# Recognizing a strand edge on a MaoC domain dehydratase

An exposed strand offers backbone hydrogen bonds that almost any sequence could make, so a binder must also complement the side chains around it. On the MaoC domain protein dehydratase from Actinomycetes, these form a mixed surface of aliphatic, aromatic, polar and charged groups. The problem is to cover that surface without stripping water from polar atoms that then find no partner.

Target sequence: MEPPHAWSFDDFEAGQVFTGQGRTITESDLVWFASWSWDTNPPHTDAVHMASSRFGERIAHGLLGMSVAMGLASRLGVFESCSIALLGVDDWRFHAPVVVGDTVRVRVTILGTRVTTAGDSGVLERRFELINQRAEVVQSGSIPLLVSRH

Starting minibinder, 75 residues: MRWRPVTEEEARVFLAAARRILRRYGLDSSGFELLSVSDVHLFELDGVDQVFVRLRDKATGSPHYVQFLKTEADQ

This is the structural model for those sequences.
């Protein structure tokens, strides 16, 4: 097996599964995401308001979870050495909330690979699952990646 | 970056950690096997050492890669 950061298009094949490292979501994460995104809606910022809600506490922004999933995938290393561009985000779903203290990991499945029409690059069809310490898939979707072939 | 091969003893320790992670995240860890010591790599970076393990799914033959911090191998 080639070590991470030496991978290119030819190292990927349909059926490969990657489980990334764990990352605990902190109060600082929620505060910083709300601040720089300007999404200060009470579900993410007002603990007193949320204490009586169905969630019982503040919840992370859905897009915070998606951003963390991308960062955890980057930390795998196998994509970074050949990555050219994200091609999109498809069918991203928010199944359950993420709260402060949750630890999440990303699971990435290669659904398929194809060479571009020009032949100088490839596309990785990738399914993402963000999974918490209770084995719940809290978010999922697909993020195809354009990669170099060499 | 500095990935290195691991010893057989290190591979045994890291396989146990990989299996513990798979169990916690809802996978039957007994359904995965390590084929070779060469399928385990250690990245040494001061204070943030990482492990990368390739396992085989016994049912499908498909490769499953597990990445974790070396400190997660402590029980």
């Amino acid at each position: 097996m080639e070590p991470p950061h030496a991978w290119s298009f030819d190292d990927f094949e349909a059926g490969q599964v990657f489980t990334g490292q764990g990352r605990t979501i902190t109060e600082s994460d929620l505060v910083w995401f709300a601040s720089w995104s300007w999404d200060t809606n009470p579900p993410h910022t007002d603990a007193v308001h949320m204490a009586s809600s169905r969630f019982g506490e503040r919840i992370a922004h859905g897009l915070l979870g998606m951003s963390v999933a991308m960062g955890l995938a980057s930390r795998l290393g196998v994509f970074e050495s050949c990555s050219i561009a994200l091609l999109g985000v498809d069918d991203w779903r928010f199944h359950a909330p993420v709260v402060v203290g949750d630890t999440v990991r990303v699971r990435v499945t290669i659904l398929g690979t194809r060479v571009t029409t020009a032949g100088d690059s490839g596309v990785l069809e990738r399914r993402f699952e963000l999974i918490n310490q209770r084995a719940e898939v809290v978010q999922s979707g697909s993020i195809p990646l354009l990669v170099s072939r060499h | 970056m500095r990935w290195r091969p691991v010893t057989e003893e290190e591979a045994r320790v890291f396989l146990a950690a990989a299996r513990r992670i798979l169990r916690r995240y809802g996978l039957d860890s007994s359904g995965f096997e390590l084929l070779s010591v060469s399928d385990v790599h250690l990245f040494e970076l001061d204070g943030v050492d990482q492990v990368f393990v390739r396992l085989r799914d016994k049912a499908t033959g498909s490769p499953h890669y597990v990445q974790f911090l070396k400190t997660e191998a402590d029980q």

Every structure and outcome here is a computed view of the interface, and none comes from a laboratory measurement.

The binder's third strand pairs with the backbone of target V17, T19 and Q21. Its helix lies against target R105 and I131, while its N-terminal loop and first two strands meet the target's N-terminal segment. Each design makes replacements in the reference, the best binder so far, and is compared with it.

## Design 1: Q67I

Q67I is predicted to improve binding, and this design becomes the reference. On the third strand, both residues pair with the backbone of target T19 and Q21 and rest against target L76. Isoleucine gives up a hydrogen bond to the backbone of target R75, which suggests that a branched, strand-favoring hydrocarbon is worth more here than that polar contact.

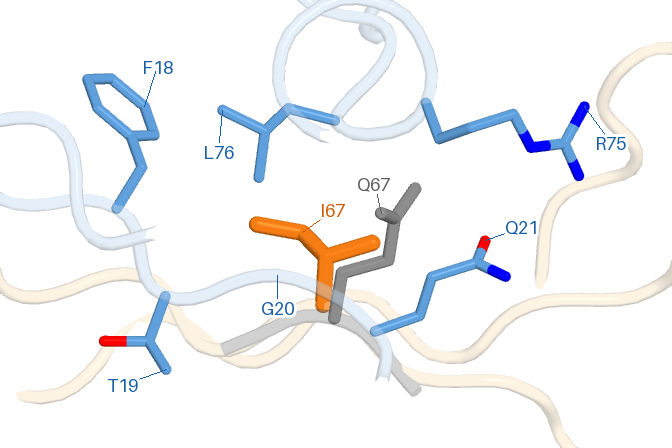
Q67I is shown with the old side chain in gray, the new one in orange, and target residues including T19, Q21, R75 and L76 in blue. Dashes in these pictures mark polar contacts in a single prediction; the text follows the consensus of the predictions, so the two can differ.

## Design 2: S62V/V66R

With S62V/V66R, computed binding goes down sharply. In the reference, these third-strand residues only graze target G15 and T19, respectively. The variant cannot be placed reliably on the target, so there are no new contacts to inspect. A bulky charge beside the paired strands may be disruptive, but the two effects cannot be separated. Neither replacement is kept.

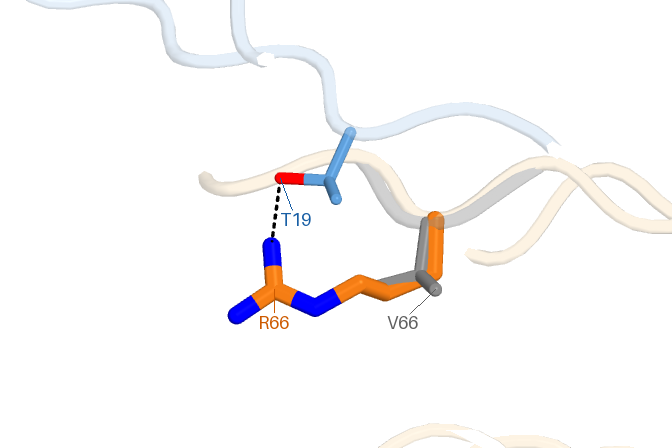
V66R is shown beside target T19.

## Design 3: L22R/V66L

L22R/V66L gives a poorer predicted binder and is set aside. Binder L66 sits more closely against target T19 than valine does, whereas R22 in the helix loses leucine's faint contact with that threonine. Putting a charge in a hydrophobic helix position may cost more than the added packing returns.

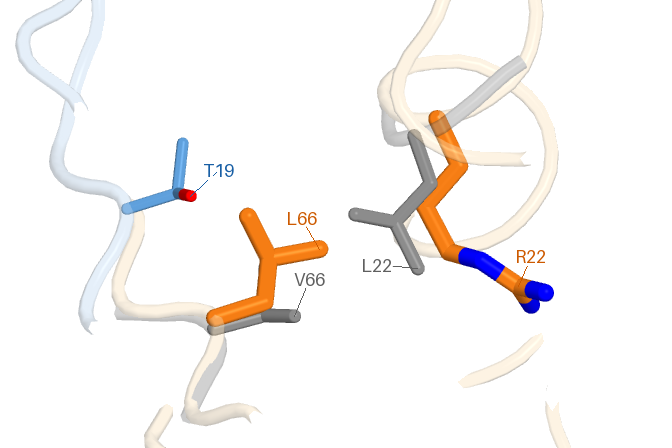
V66L and L22R appear with target T19.

## Design 4: F43Y/I67M

The modelled interaction gets weaker with F43Y/I67M, so the reference stands. Binder M67 preserves the strand pairing and the contact with target L76. On the first strand, Y43 loses phenylalanine's packing against target P4, and nearby binder L45 loses its hold on target R75. Either the added hydroxyl or methionine's flexibility could be responsible.

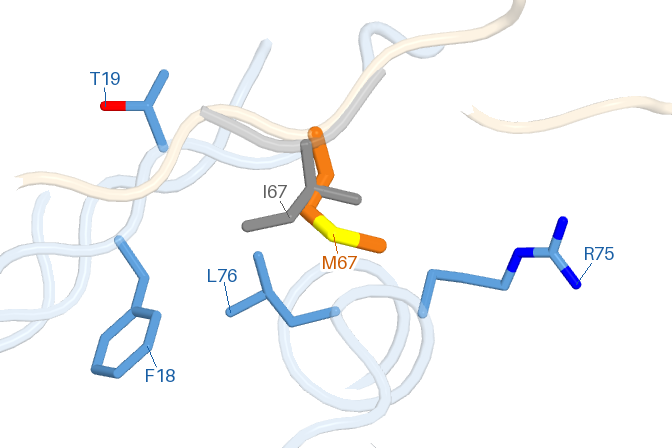
I67M is shown among target F18, T19, R75 and L76.

## Design 5: Y25I

Computed binding goes up with Y25I, which joins I67 in the reference. Tyrosine at this helix position spreads across target R105, I131, N132 and Q133, whereas isoleucine contacts target T19 and I131. The compact side chain probably seats the helix better beside the paired strands, even though binder R24 now lies near the like charge of target R105.

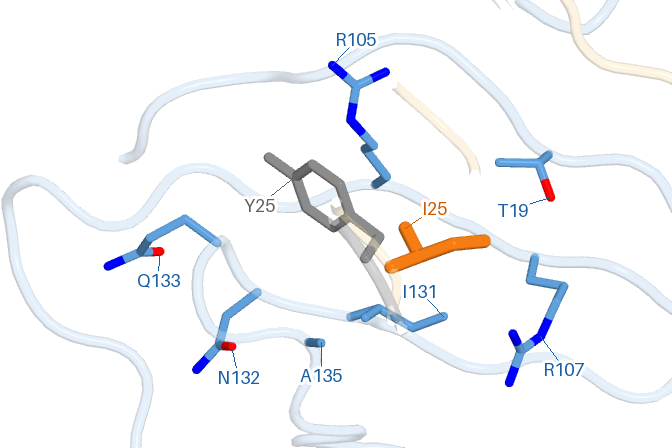
Y25I appears with target residues including T19, R105, I131, N132 and Q133.

## Design 6: L27W/S38V

L27W/S38V is predicted to impair binding and is not retained. Both positions lie in binder loops. Tryptophan, like leucine, only brushes target R107, and valine loses serine's marginal contact with target M1. Binder F52 also comes away from target M1 and V78. The added hydrophobic surface apparently finds no partner, although neither replacement can be blamed alone.

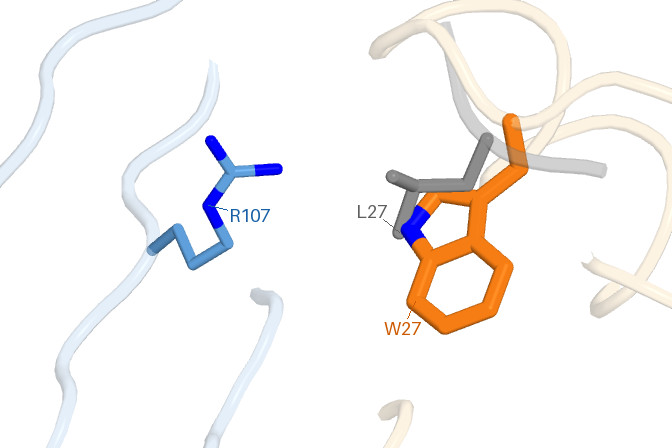
L27W is shown near target R107.

## Design 7: R54I/Y65M

R54I/Y65M makes a far poorer predicted binder, and the reference is unchanged. Binder R54, on the second strand, lies against target M1. Binder Y65 contacts target W7, Q16 and F18 while its backbone pairs with target V17 and T19. The variant has no dependable bound arrangement. Loss of the central aromatic ring is a plausible cause, but R54I may contribute.

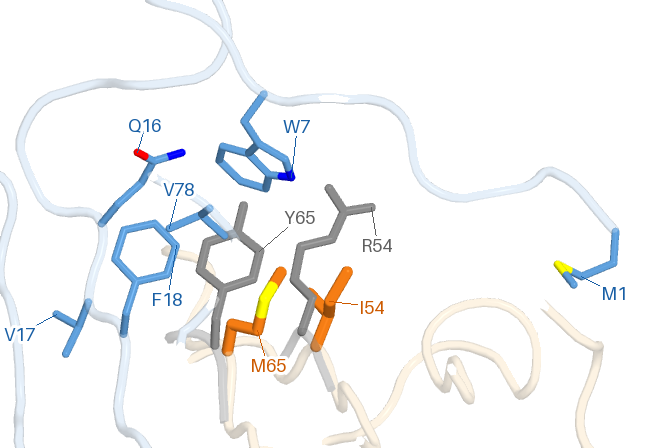
Y65M and R54I appear with target residues including M1, W7, Q16 and F18.

## Design 8: Q50K

Q50K leaves computed binding about the same and is not carried forward. Glutamine on the second strand only skims target Q21 and R75, whereas lysine donates hydrogen bonds to the former and to the backbone of the latter. The cost of desolvating and ordering lysine may cancel the gain, as may the lost contact between binder F52 and target V78.

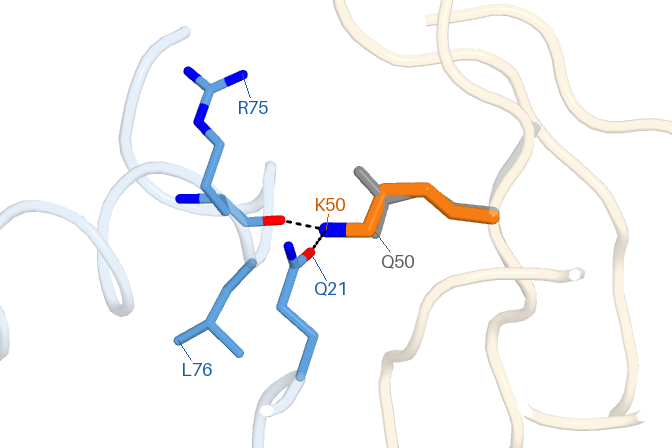
Q50K is shown with target Q21, R75 and L76.

## Design 9: R12E

The modelled interaction is essentially unchanged by R12E, so the reference keeps arginine. Neither side chain at this helix position makes a lasting contact with the target, which probably explains why even a charge reversal is tolerated.

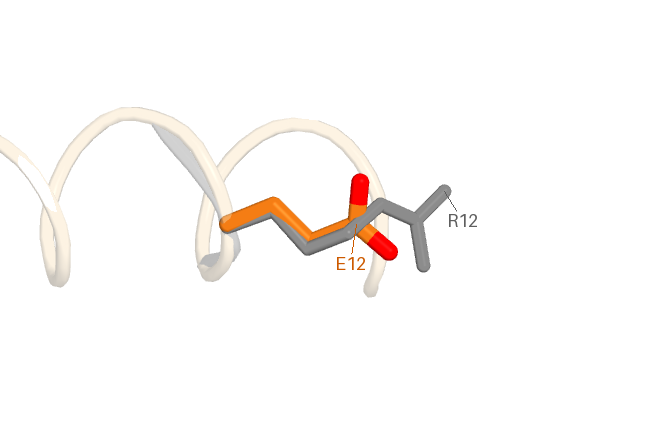
R12E is shown with no target residue close enough to draw.

## Design 10: I67F

Computed binding goes down with I67F, and isoleucine stays. The ring reaches target P4 while retaining the contact with target L76, and the strand pairing survives. However, binder L45 and D46 lose their packing and salt bridge, respectively, with target R75, and binder F52 leaves target V78. The larger side chain seems to win its contact at its neighbors' expense.

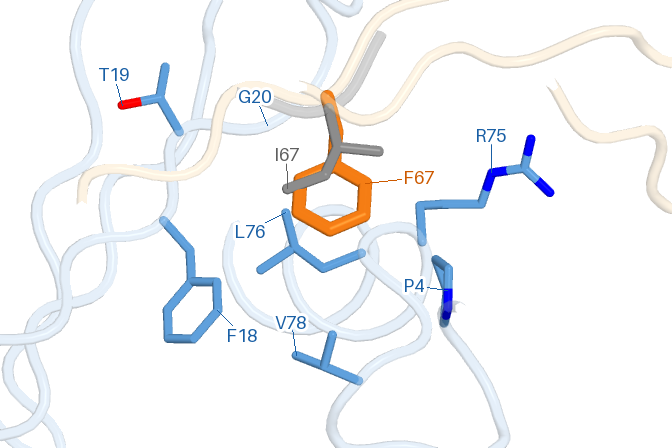
I67F appears among target residues including P4, F18, R75, L76 and V78.

## Design 11: I25N/P63L

I25N/P63L weakens the modelled interaction and is dropped. Binder N25 still touches target I131 but no longer meets target T19. On the third strand, L63 keeps proline's backbone hydrogen bond with target V17. A polar amide in place of isoleucine looks the likelier liability, though this pair does not isolate it.

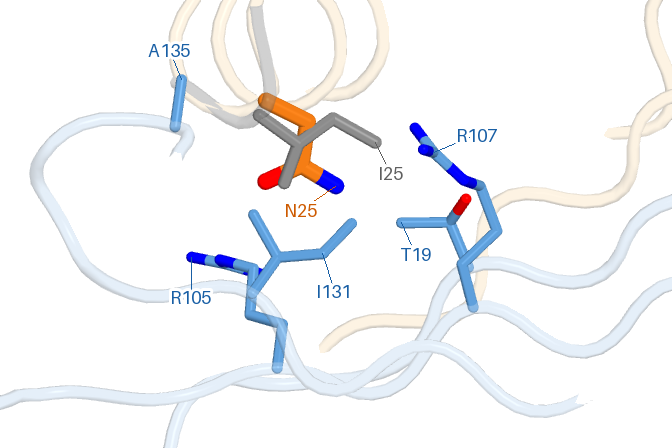
I25N is shown with target residues including T19, R105 and I131.

## Design 12: P63Y

P63Y is predicted to make little difference to binding, and proline remains. Both residues make the same backbone hydrogen bond with target V17. That bond persists with proline, leucine and tyrosine, suggesting that this position works mainly through its main chain.

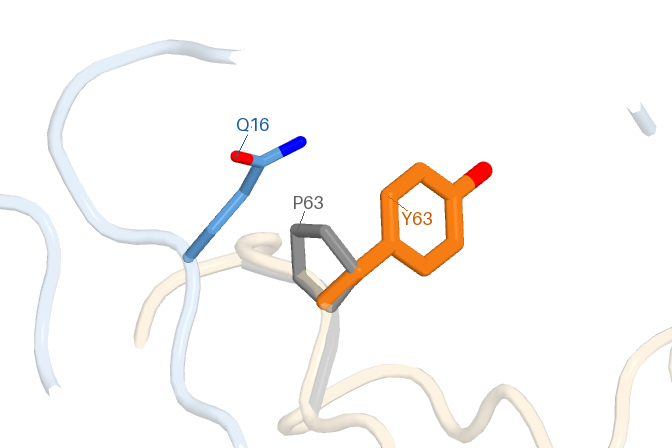
P63Y appears beside target Q16.

## Design 13: I21E

I21E yields a poorer predicted binder and is not adopted. Isoleucine in the helix rests against target R105. Glutamate forms a salt bridge with that arginine, but the existing bridge from binder E72 disappears. The design thus appears to exchange one ion pair for another while surrendering isoleucine's nonpolar contact.

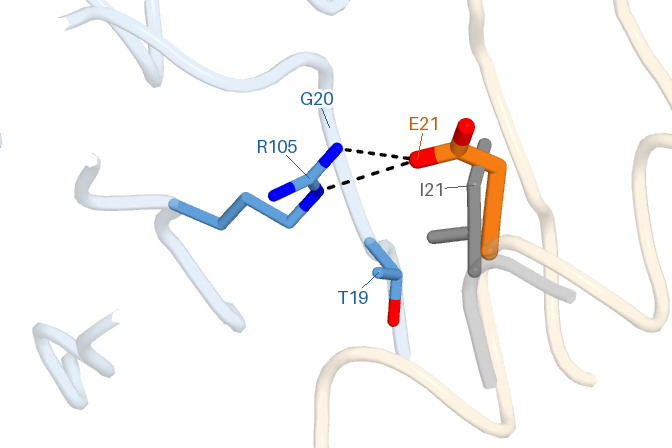
I21E is shown with target T19, G20 and R105.

## Design 14: H64L

H64L is predicted to impair binding, so histidine is retained. On the third strand, it both contacts target V17 and hydrogen-bonds to target T19. Leucine can do only the first. New packing between binder V66 and target T19 apparently fails to compensate for the missing polar partner.

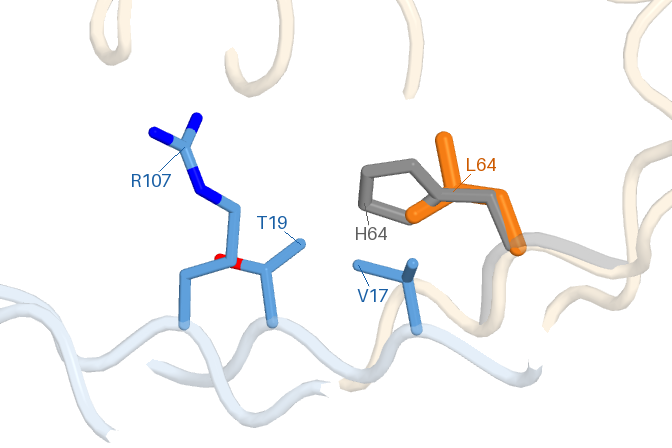
H64L appears with target V17, T19 and R107.

## Design 15: I21Y

The modelled interaction gets much weaker with I21Y, and the reference holds. Tyrosine hydrogen-bonds to target R105 in place of isoleucine's packing, while binder I25 loses both target T19 and I131. The bulky ring probably shifts the helix, undoing contacts a turn away.

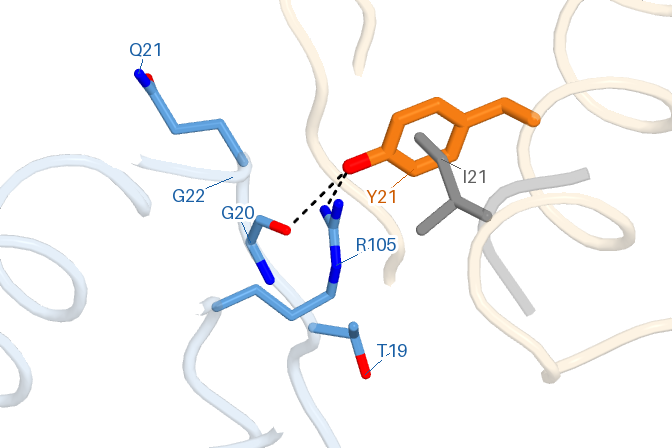
I21Y is shown beside target T19, G20, Q21, G22 and R105.

## Design 16: W3Y/R24E

W3Y/R24E is a better predicted binder and becomes the reference. In the helix, E24 turns a like-charge encounter with target R105 into a salt bridge, and binder E72 keeps its own. In the N-terminal loop, tryptophan's packing along target M1 through P4 gives way to tyrosine's contact with target P3 and hydrogen bond to target W7. Charge complementarity is an attractive explanation, but neither replacement is tested alone.

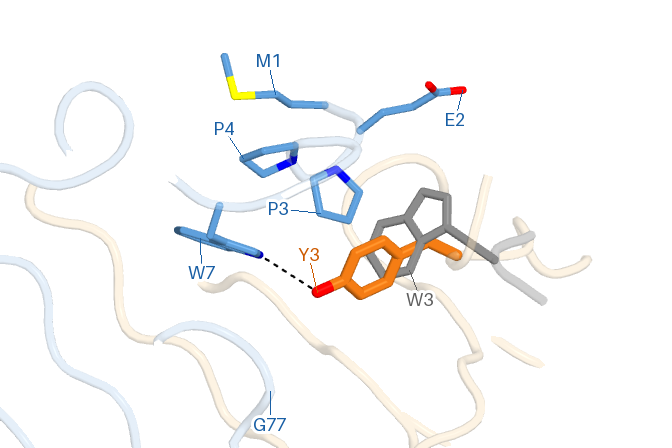
W3Y appears with target residues including M1, E2, P3, P4 and W7.

## The combined replacements: W3Y/R24E/Y25I/Q67I

Design 16 is the best of the series. It is a far better predicted binder than the start, and its interface is modelled with confidence.

Final sequence: MRYRPVTEEEARVFLAAARRILREIGLDSSGFELLSVSDVHLFELDGVDQVFVRLRDKATGSPHYVIFLKTEADQ

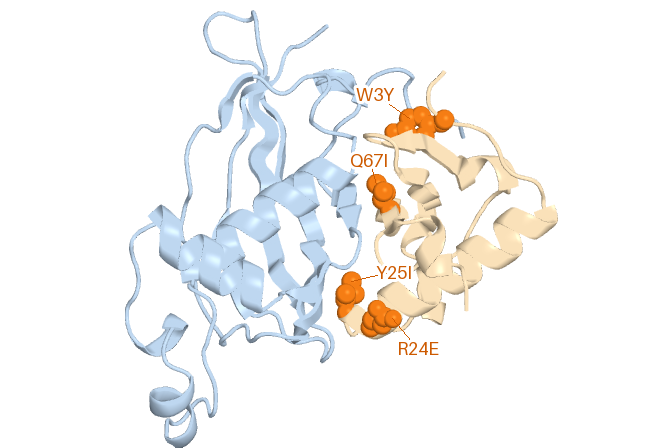
The whole final complex is shown with the target in pale blue, the binder in pale orange, and side chains that differ from the start as orange spheres.

## What this target wants from a binder

The predictions favor an interface built on strand pairing between binder positions 63, 65 and 67 and target V17, T19 and Q21. Position 63 tolerates a very different side chain, whereas 67 does best with a compact, branched hydrophobe against target L76. Binder H64 supplies a polar partner for target T19. The ring of binder Y65 covers target W7 and F18 and seems worth preserving, although it is replaced only as part of a pair.

In the helix, the favored residues are isoleucine at 21, against target R105, and at 25, against target T19 and I131. The best design also meets the target's arginines with acids: binder E24 and E72 pair with target R105, and binder D46 with target R75. Binder Y3, H41 and F52 set their rings against the target's N-terminal segment.

The predictions disfavor aromatic bulk at binder positions 21, 25 and 67, an acid at 21, and loss of the hydrogen bond at 64. Arginine at 22 or 66 is suspect, on the evidence of paired replacements only. Throughout, a new contact has to be weighed against the contacts it displaces.